# Substitutions in a nanobody against a Bacillota macro domain

The starting design is a 121-residue nanobody (VHH) that lays its CDR3 along a strand of the target, a macro domain-containing protein from Bacillota. All structures and binding outcomes here are computed rather than measured.

Target: MPADVIVNAANTTLLGGGGVDGAIHQAAGPELLEACRKLNGCKTGEAKITEAYNLTNAKYIIHTVGPVYSGAPTDPILLGSCYQKSLDLALAHGCERIAFPSISTGVYGYPLEEAAVVALSATLEWLERHPDAELTISYCCYKPAEREAYEKAFRQCNLIS

Starting design: QVQLQESGGGLVQAGGSLRLSCAASRSINGPYIANWYRQPPGMQRELVATINTDGSTNYADSVKGRFTISRDRARNTVYLQMNSLKPEDTGVYYCNAIVFLIERLIILSYWGQGTQVTVSS

Predicted starting complex, target first:
């Protein structure tokens, strides 16, 4: 999927990890880690931006830190903030195409169906508040279970008004 | 790629009516939300009316009871019927479509180029 920016599901250090984060660092090369060190971490629910370096299918990488799932009412607020802060950065950098992974749904334990609903609800809420934004917003689901959850959420968001 | 084209604007006397159309350049296959925004002279663009994927509608307080958004999926067109027009309704009217591509898990947002509505007193 072509994109101006891809979103990395990072940890608070921004210094790499497993899964999507590890794959992105491996593909972008060592200059990404150097750039991330200069960012001095990132709080849960926040996002920061870097160049994409050797990752040739994007211009930028946005690093965002989702919550470790606890069931607390702050979990959907923090997860939603990841999407909205990432959209803010994409817009500020002139991007028109953004690709999200499924944030917090790996080892962080966020239930897939709930996370997909939060992702879409936060996105729609953001679009309502940004009438000048022209965006292609993609949800890149690597695993079949993630895809099934997002397809269900897309159908549910069509009914939310 | 979908292109949206507004039409139906113009000069109208206060109390009059206009119907704006927003035609898509090709069929939008699948669900979409459509919006009408307006930009009054010297002001920021503001949301006027929404038609949701399920057909439910929402309106800004300033236009409730006077404006009606509707959709003709066969013609790939969204309408804004504007009745009892006031000078305050003057501005450039823009349509917007938020398209849900479920098979690809993509949300797309498209905008038209706008049509001028001028309401004289």

Numbering is sequential along each chain, not by an antibody scheme. Binder Leu105, Ile107 and Ser109 form backbone hydrogen bonds with target Tyr139, Ile137 and Leu135, respectively. CDR3 side chains reach the neighboring helices, the framework meets the target loop around Pro131, and CDR1 and CDR2 meet the target's C-terminal tail. Each design is made from and compared with the baseline, the best design so far.

1. Following Asn52 to Thr and Ile107 to Leu, the complex shows about the same predicted binding. Leu107 keeps the backbone bond to target Ile137 and contact with Tyr139 and Phe154, adding Leu120 and Thr123. Binder position 52 leaves target Ser161 and only grazes Asn158. The pair brings no net gain, so the baseline stays.

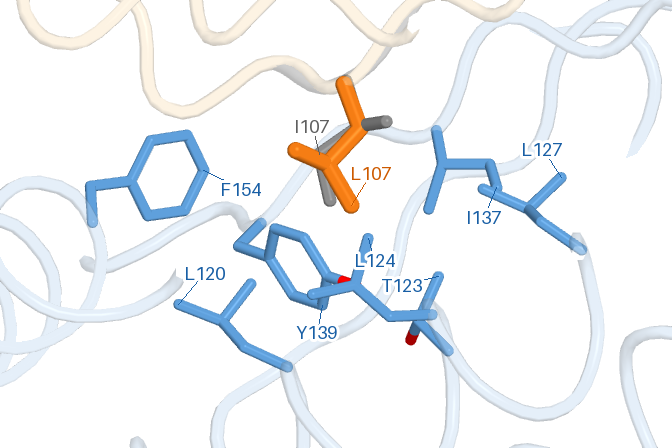
Ile107 to Leu, with the old side chain gray, the new one orange, and target residues including Leu120, Tyr139 and Phe154 blue. These views use one predicted model apiece and draw its polar contacts as dashes; the description keeps to bonds found in a majority of the models.

2. Taken together, Leu101 to Phe and Ile102 to Gln appear to disfavor binding in the model. Position 101 only brushes target Phe154 either way. Ile102 lies against target Glu151, Phe154 and Arg155, whereas Gln keeps just Phe154, and binder Thr53 loses target Asn158. A polar amide may cover this helix poorly, though either substitution could be responsible. Neither is kept.

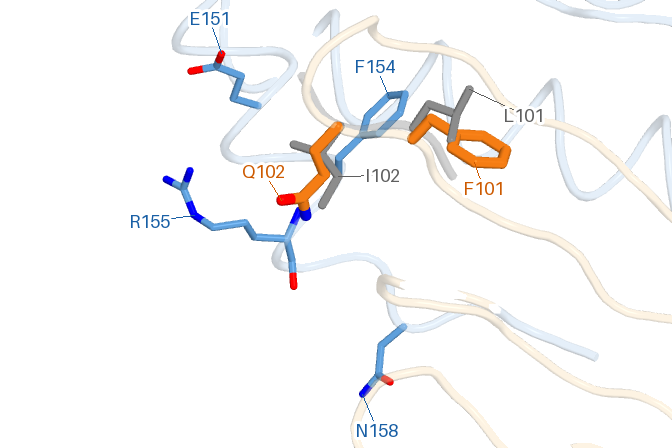
Ile102 to Gln and Leu101 to Phe, with target Glu151, Phe154, Arg155 and Asn158.

3. The predicted effect of Ile102 to Leu and Arg104 to Gln, judged against the baseline, is roughly neutral. Leu102 covers the same helix residues as Ile, and its backbone bonds to target Arg147. Gln104 gives up only glancing contacts with target Met1 and Arg147. One aliphatic side chain seems able to replace another at 102. The baseline stands.

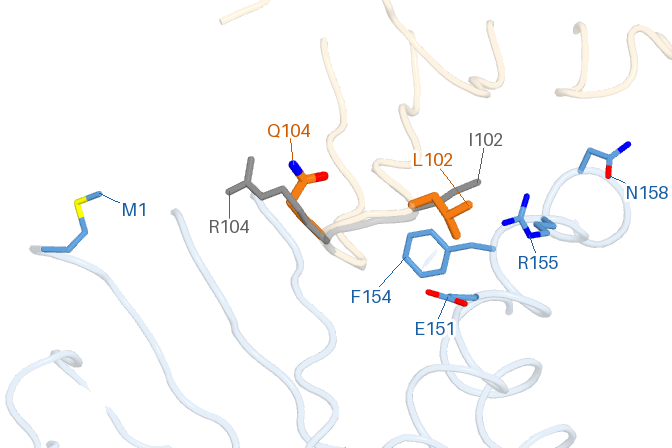
Ile102 to Leu and Arg104 to Gln, with target Met1, Glu151, Phe154 and Arg155.

4. Should the binder carry Leu105 to Gly, its affinity is predicted to fall sharply. Leucine nestles between strand and helix, among target Tyr139, Cys141, Arg147, Tyr150, Glu151 and Phe154. Glycine retains only the backbone bond to Tyr139, and the binder shifts position. Emptying this pocket probably explains the loss, perhaps along with greater backbone flexibility. Leu105 stays.

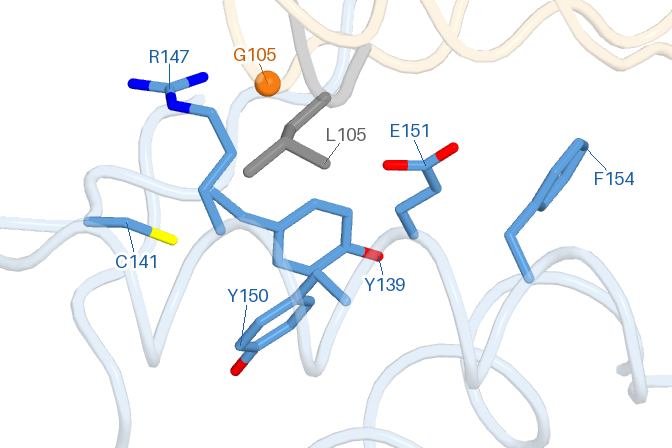
Leu105 to Gly, with target Tyr139, Cys141, Arg147, Tyr150, Glu151 and Phe154.

5. The takeaway for Arg104 to Lys is that predicted binding holds about steady. Arginine skims target Met1 and Arg147, lysine skims Tyr139 and Arg147, and binder Ile106 loses contact with Met1. Keeping the positive charge at this peripheral position seems to change little, and the baseline remains.

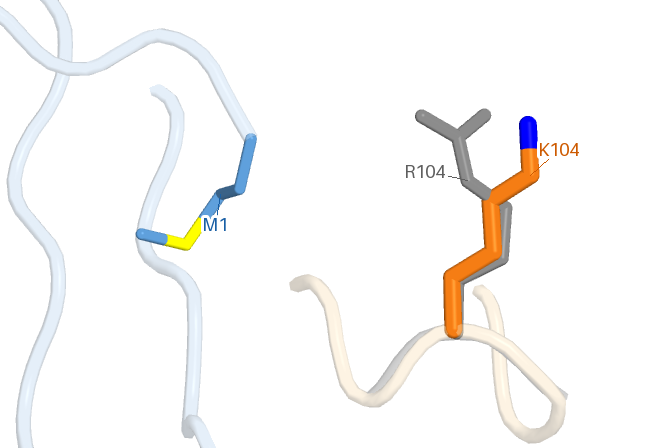
Arg104 to Lys, with target Met1.

6. Within the binder, Ile102 to Pro leaves modelled affinity about the same. Proline still covers target Phe154 and Arg155 but loses Glu151. Binder Thr53 trades target Asn158 for Cys157, and Tyr37 gains a hydrogen bond to the target's Glu128 backbone. The nonpolar ring may preserve enough of isoleucine's role. It is not carried forward.

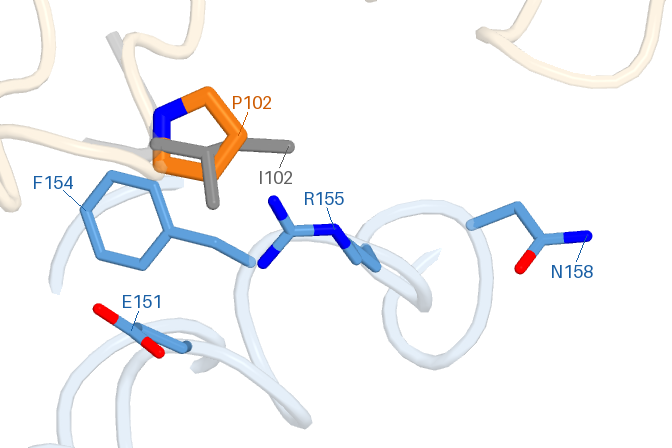
Ile102 to Pro, with target Glu151, Phe154, Arg155 and Asn158.

7. Following Pro31 to Asp and Leu101 to Gln, the complex shows improved predicted binding. Asp31 touches target Asn158 more lightly than proline, and position 101 still only grazes Phe154. Binder Phe100 gains target Cys157, while Asn52 loses Ser161. These contacts do not explain the gain, although polar residues may suit such edge positions. Both substitutions enter the baseline.

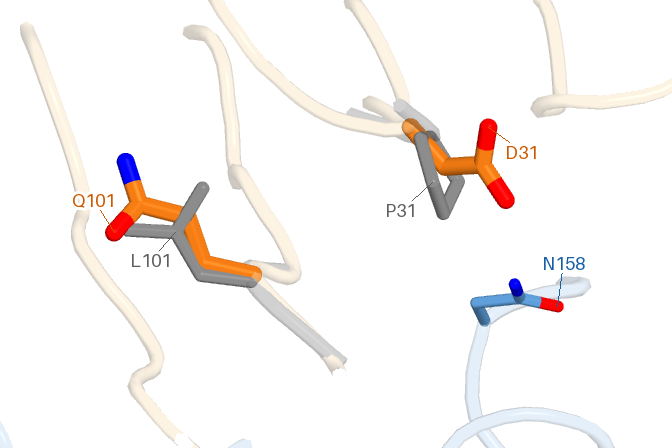
Pro31 to Asp and Leu101 to Gln, with target Asn158.

8. Taken on its own, Leu105 to Gln appears to strongly disfavor binding in the model. Glutamine keeps the backbone bond to target Tyr139 and adds a hydrogen bond to the Arg147 backbone, but of leucine's close packing only Phe154 remains. The new polar bond apparently cannot repay the lost hydrophobic fit. Leu105 is retained.

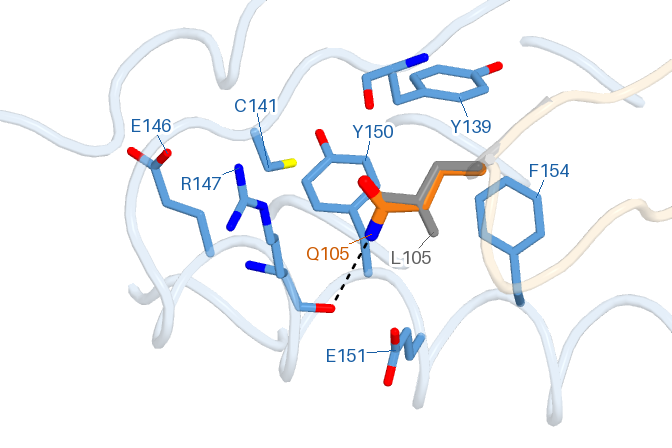
Leu105 to Gln, with target Tyr139, Cys141, Arg147, Tyr150 and Phe154.

9. The effect of Asn52 to Ser and Phe100 to Tyr, judged against the baseline, is a reduction in predicted binding. In this baseline, Asn52 rests on target Leu159 and bonds to the Ile160 backbone; serine bonds to Ser161 instead. Tyr100 meets the same target residues as Phe: Leu124, Phe154, Cys157 and Asn158. The cost could come from the altered tail contacts or from a hydroxyl in largely nonpolar surroundings. Both are dropped.

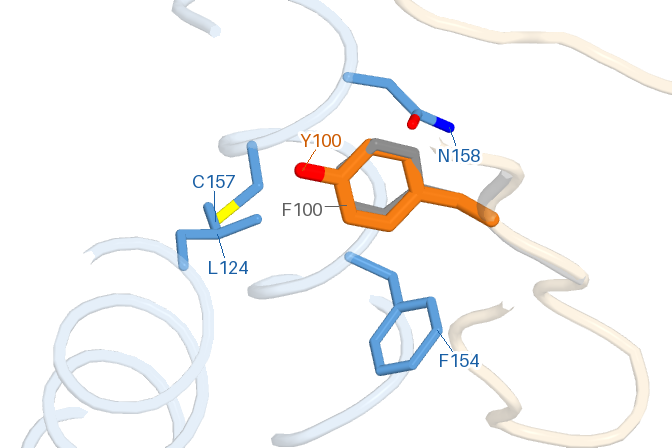
Phe100 to Tyr, with target Leu124, Phe154, Cys157 and Asn158.

10. Should the binder carry Ile33 to Asp and Leu108 to Ile, its affinity is expected to fall. Ile33 lies against target Asn158 and Ile160, whereas aspartate contacts and hydrogen-bonds to Ser161. Position 108 stays on target Thr136. Lost nonpolar contact with the tail is a plausible cause, but the two effects cannot be separated. The baseline is unchanged.

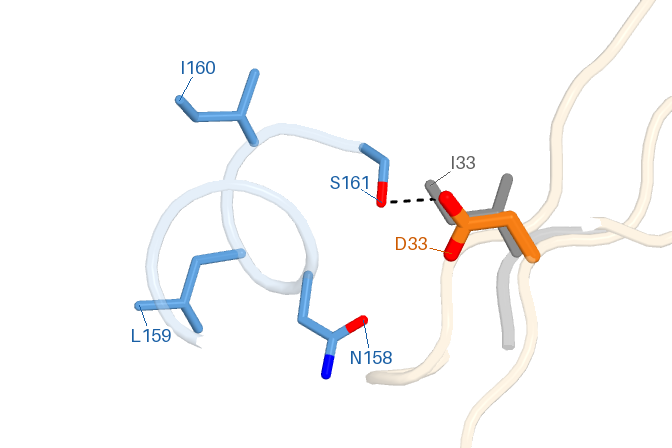
Ile33 to Asp, with target Asn158, Leu159, Ile160 and Ser161.

11. For Ile98 to Trp, the takeaway is that predicted binding improves. Isoleucine scarcely reaches target Leu124, while tryptophan spreads across Leu124, Leu127, Glu128 and Leu159. In the framework, Tyr37 gains contact with target Pro131 and a bond to the Glu128 backbone, and Leu47 also meets Glu128. The large indole probably fills space that isoleucine leaves open. Trp98 joins the baseline.

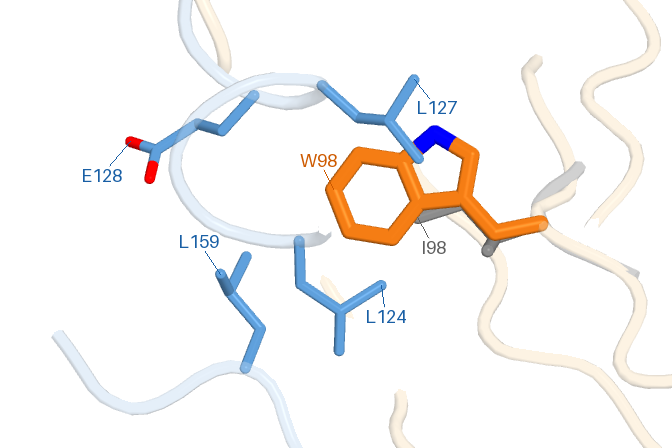
Ile98 to Trp, with target Leu124, Leu127, Glu128 and Leu159.

12. Within the binder, Trp98 to Ile with Ser109 to Ala decreases computed affinity. Ile98 only brushes target Leu124 and Leu127, and the framework contacts with Glu128 disappear. Ala109, like serine, lightly touches target Leu135, and also grazes Leu127 and Ala133. Since design 11 isolates position 98, losing the indole is the likely cause. Neither substitution is kept.

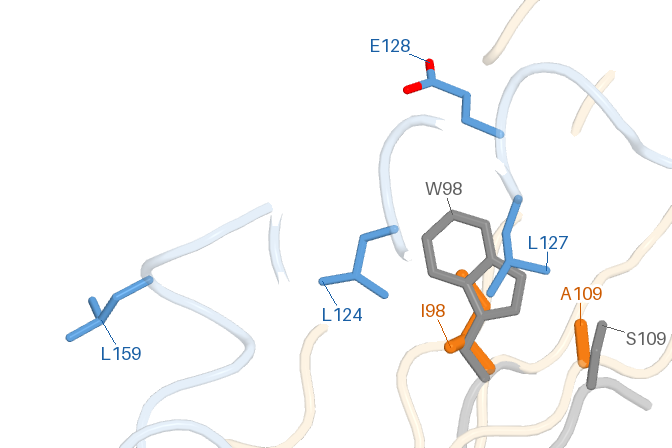
Trp98 to Ile and Ser109 to Ala, with target Leu124, Leu127, Glu128 and Leu159.

13. Following Ile106 to Arg and Leu108 to Glu, the complex shows greatly impaired predicted binding. Where Ile106 rests on target Ser138, arginine hydrogen-bonds to it and leans on Thr136. Position 108 still contacts Thr136, but binder Tyr37 and Leu47 lose target Glu128. Charged side chains may be costly to desolvate along this strand, though the share of each is unknown. The baseline stands.

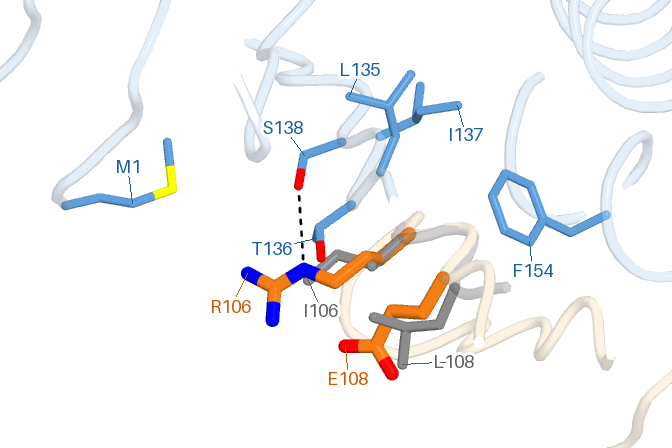
Ile106 to Arg and Leu108 to Glu, with target Met1 and Leu135 through Ser138.

14. Taken together, Ala34 to Val and Ser109 to Ala appear to favor binding in the model. Position 34 makes no lasting target contact either way. Ala109 forms a backbone bond with target Leu135, which the baseline's serine only grazes. Binder Asp31 gains target Ile160 and Ser161, and Thr53 bonds to the Asn158 backbone, although a few other contacts lapse. Valine may adjust the nanobody's internal packing, or alanine may ease strand pairing; neither can be credited alone. Both are carried forward.

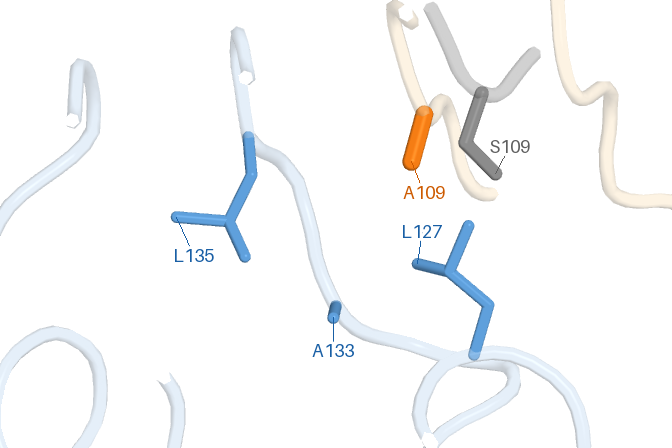
Ser109 to Ala, with target Leu127, Ala133 and Leu135.

15. The predicted effect of Asp54 to Glu and Phe100 to Ile, judged against the baseline, is a large reduction in binding. Phe100 bridges target Leu124, Phe154 and Leu159, but isoleucine reaches only Phe154. Position 54 skims the tail either way, while binder Asp31 loses target Ile160 and Ser161, and Thr53 loses Leu159. Removing the aromatic bridge is the likelier cause, though it is not tested alone. Both are dropped.

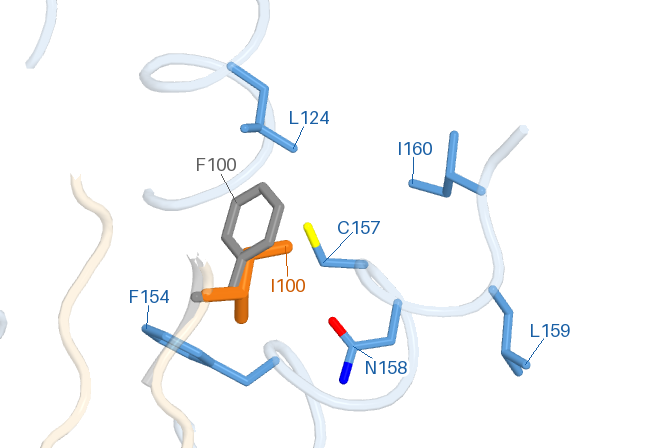
Phe100 to Ile, with target Leu124, Phe154 and Cys157 through Ile160.

The best overall is design 14, which differs from the start by Pro31 to Asp, Ala34 to Val, Ile98 to Trp, Leu101 to Gln and Ser109 to Ala. Its predicted binding is far better than that of the starting design, and its interface is modelled with confidence.

Final design: QVQLQESGGGLVQAGGSLRLSCAASRSINGDYIVNWYRQPPGMQRELVATINTDGSTNYADSVKGRFTISRDRARNTVYLQMNSLKPEDTGVYYCNAWVFQIERLIILAYWGQGTQVTVSS

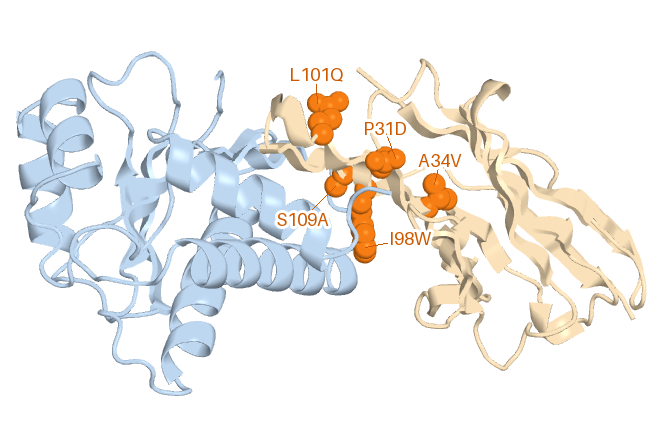
The whole final complex, with the target pale blue, the binder pale orange and side chains that differ from the start as orange spheres.

Against this target, the predictions favor a CDR3 that pairs with the target strand through binder positions 105, 107 and 109 while covering the adjoining helices with nonpolar side chains. The clearest preferences are Leu105 in the pocket by target Tyr139 and Phe154, and Trp98 over target Leu127 and Glu128. Paired substitutions suggest, less firmly, Phe at 100 and aliphatic residues at 33, 106 and 108. Position 102 tolerates Ile, Leu or Pro, and 104 tolerates Arg, Lys or Gln. Asp31 with Gln101, and Val34 with Ala109, are favored as pairs. The predictions disfavor emptying the pocket at 105 or making it polar, and going back to Ile at 98. They probably also disfavor losing the ring at 100 and charging 106 and 108 together, and they give little support to trading nonpolar packing for a new hydrogen bond.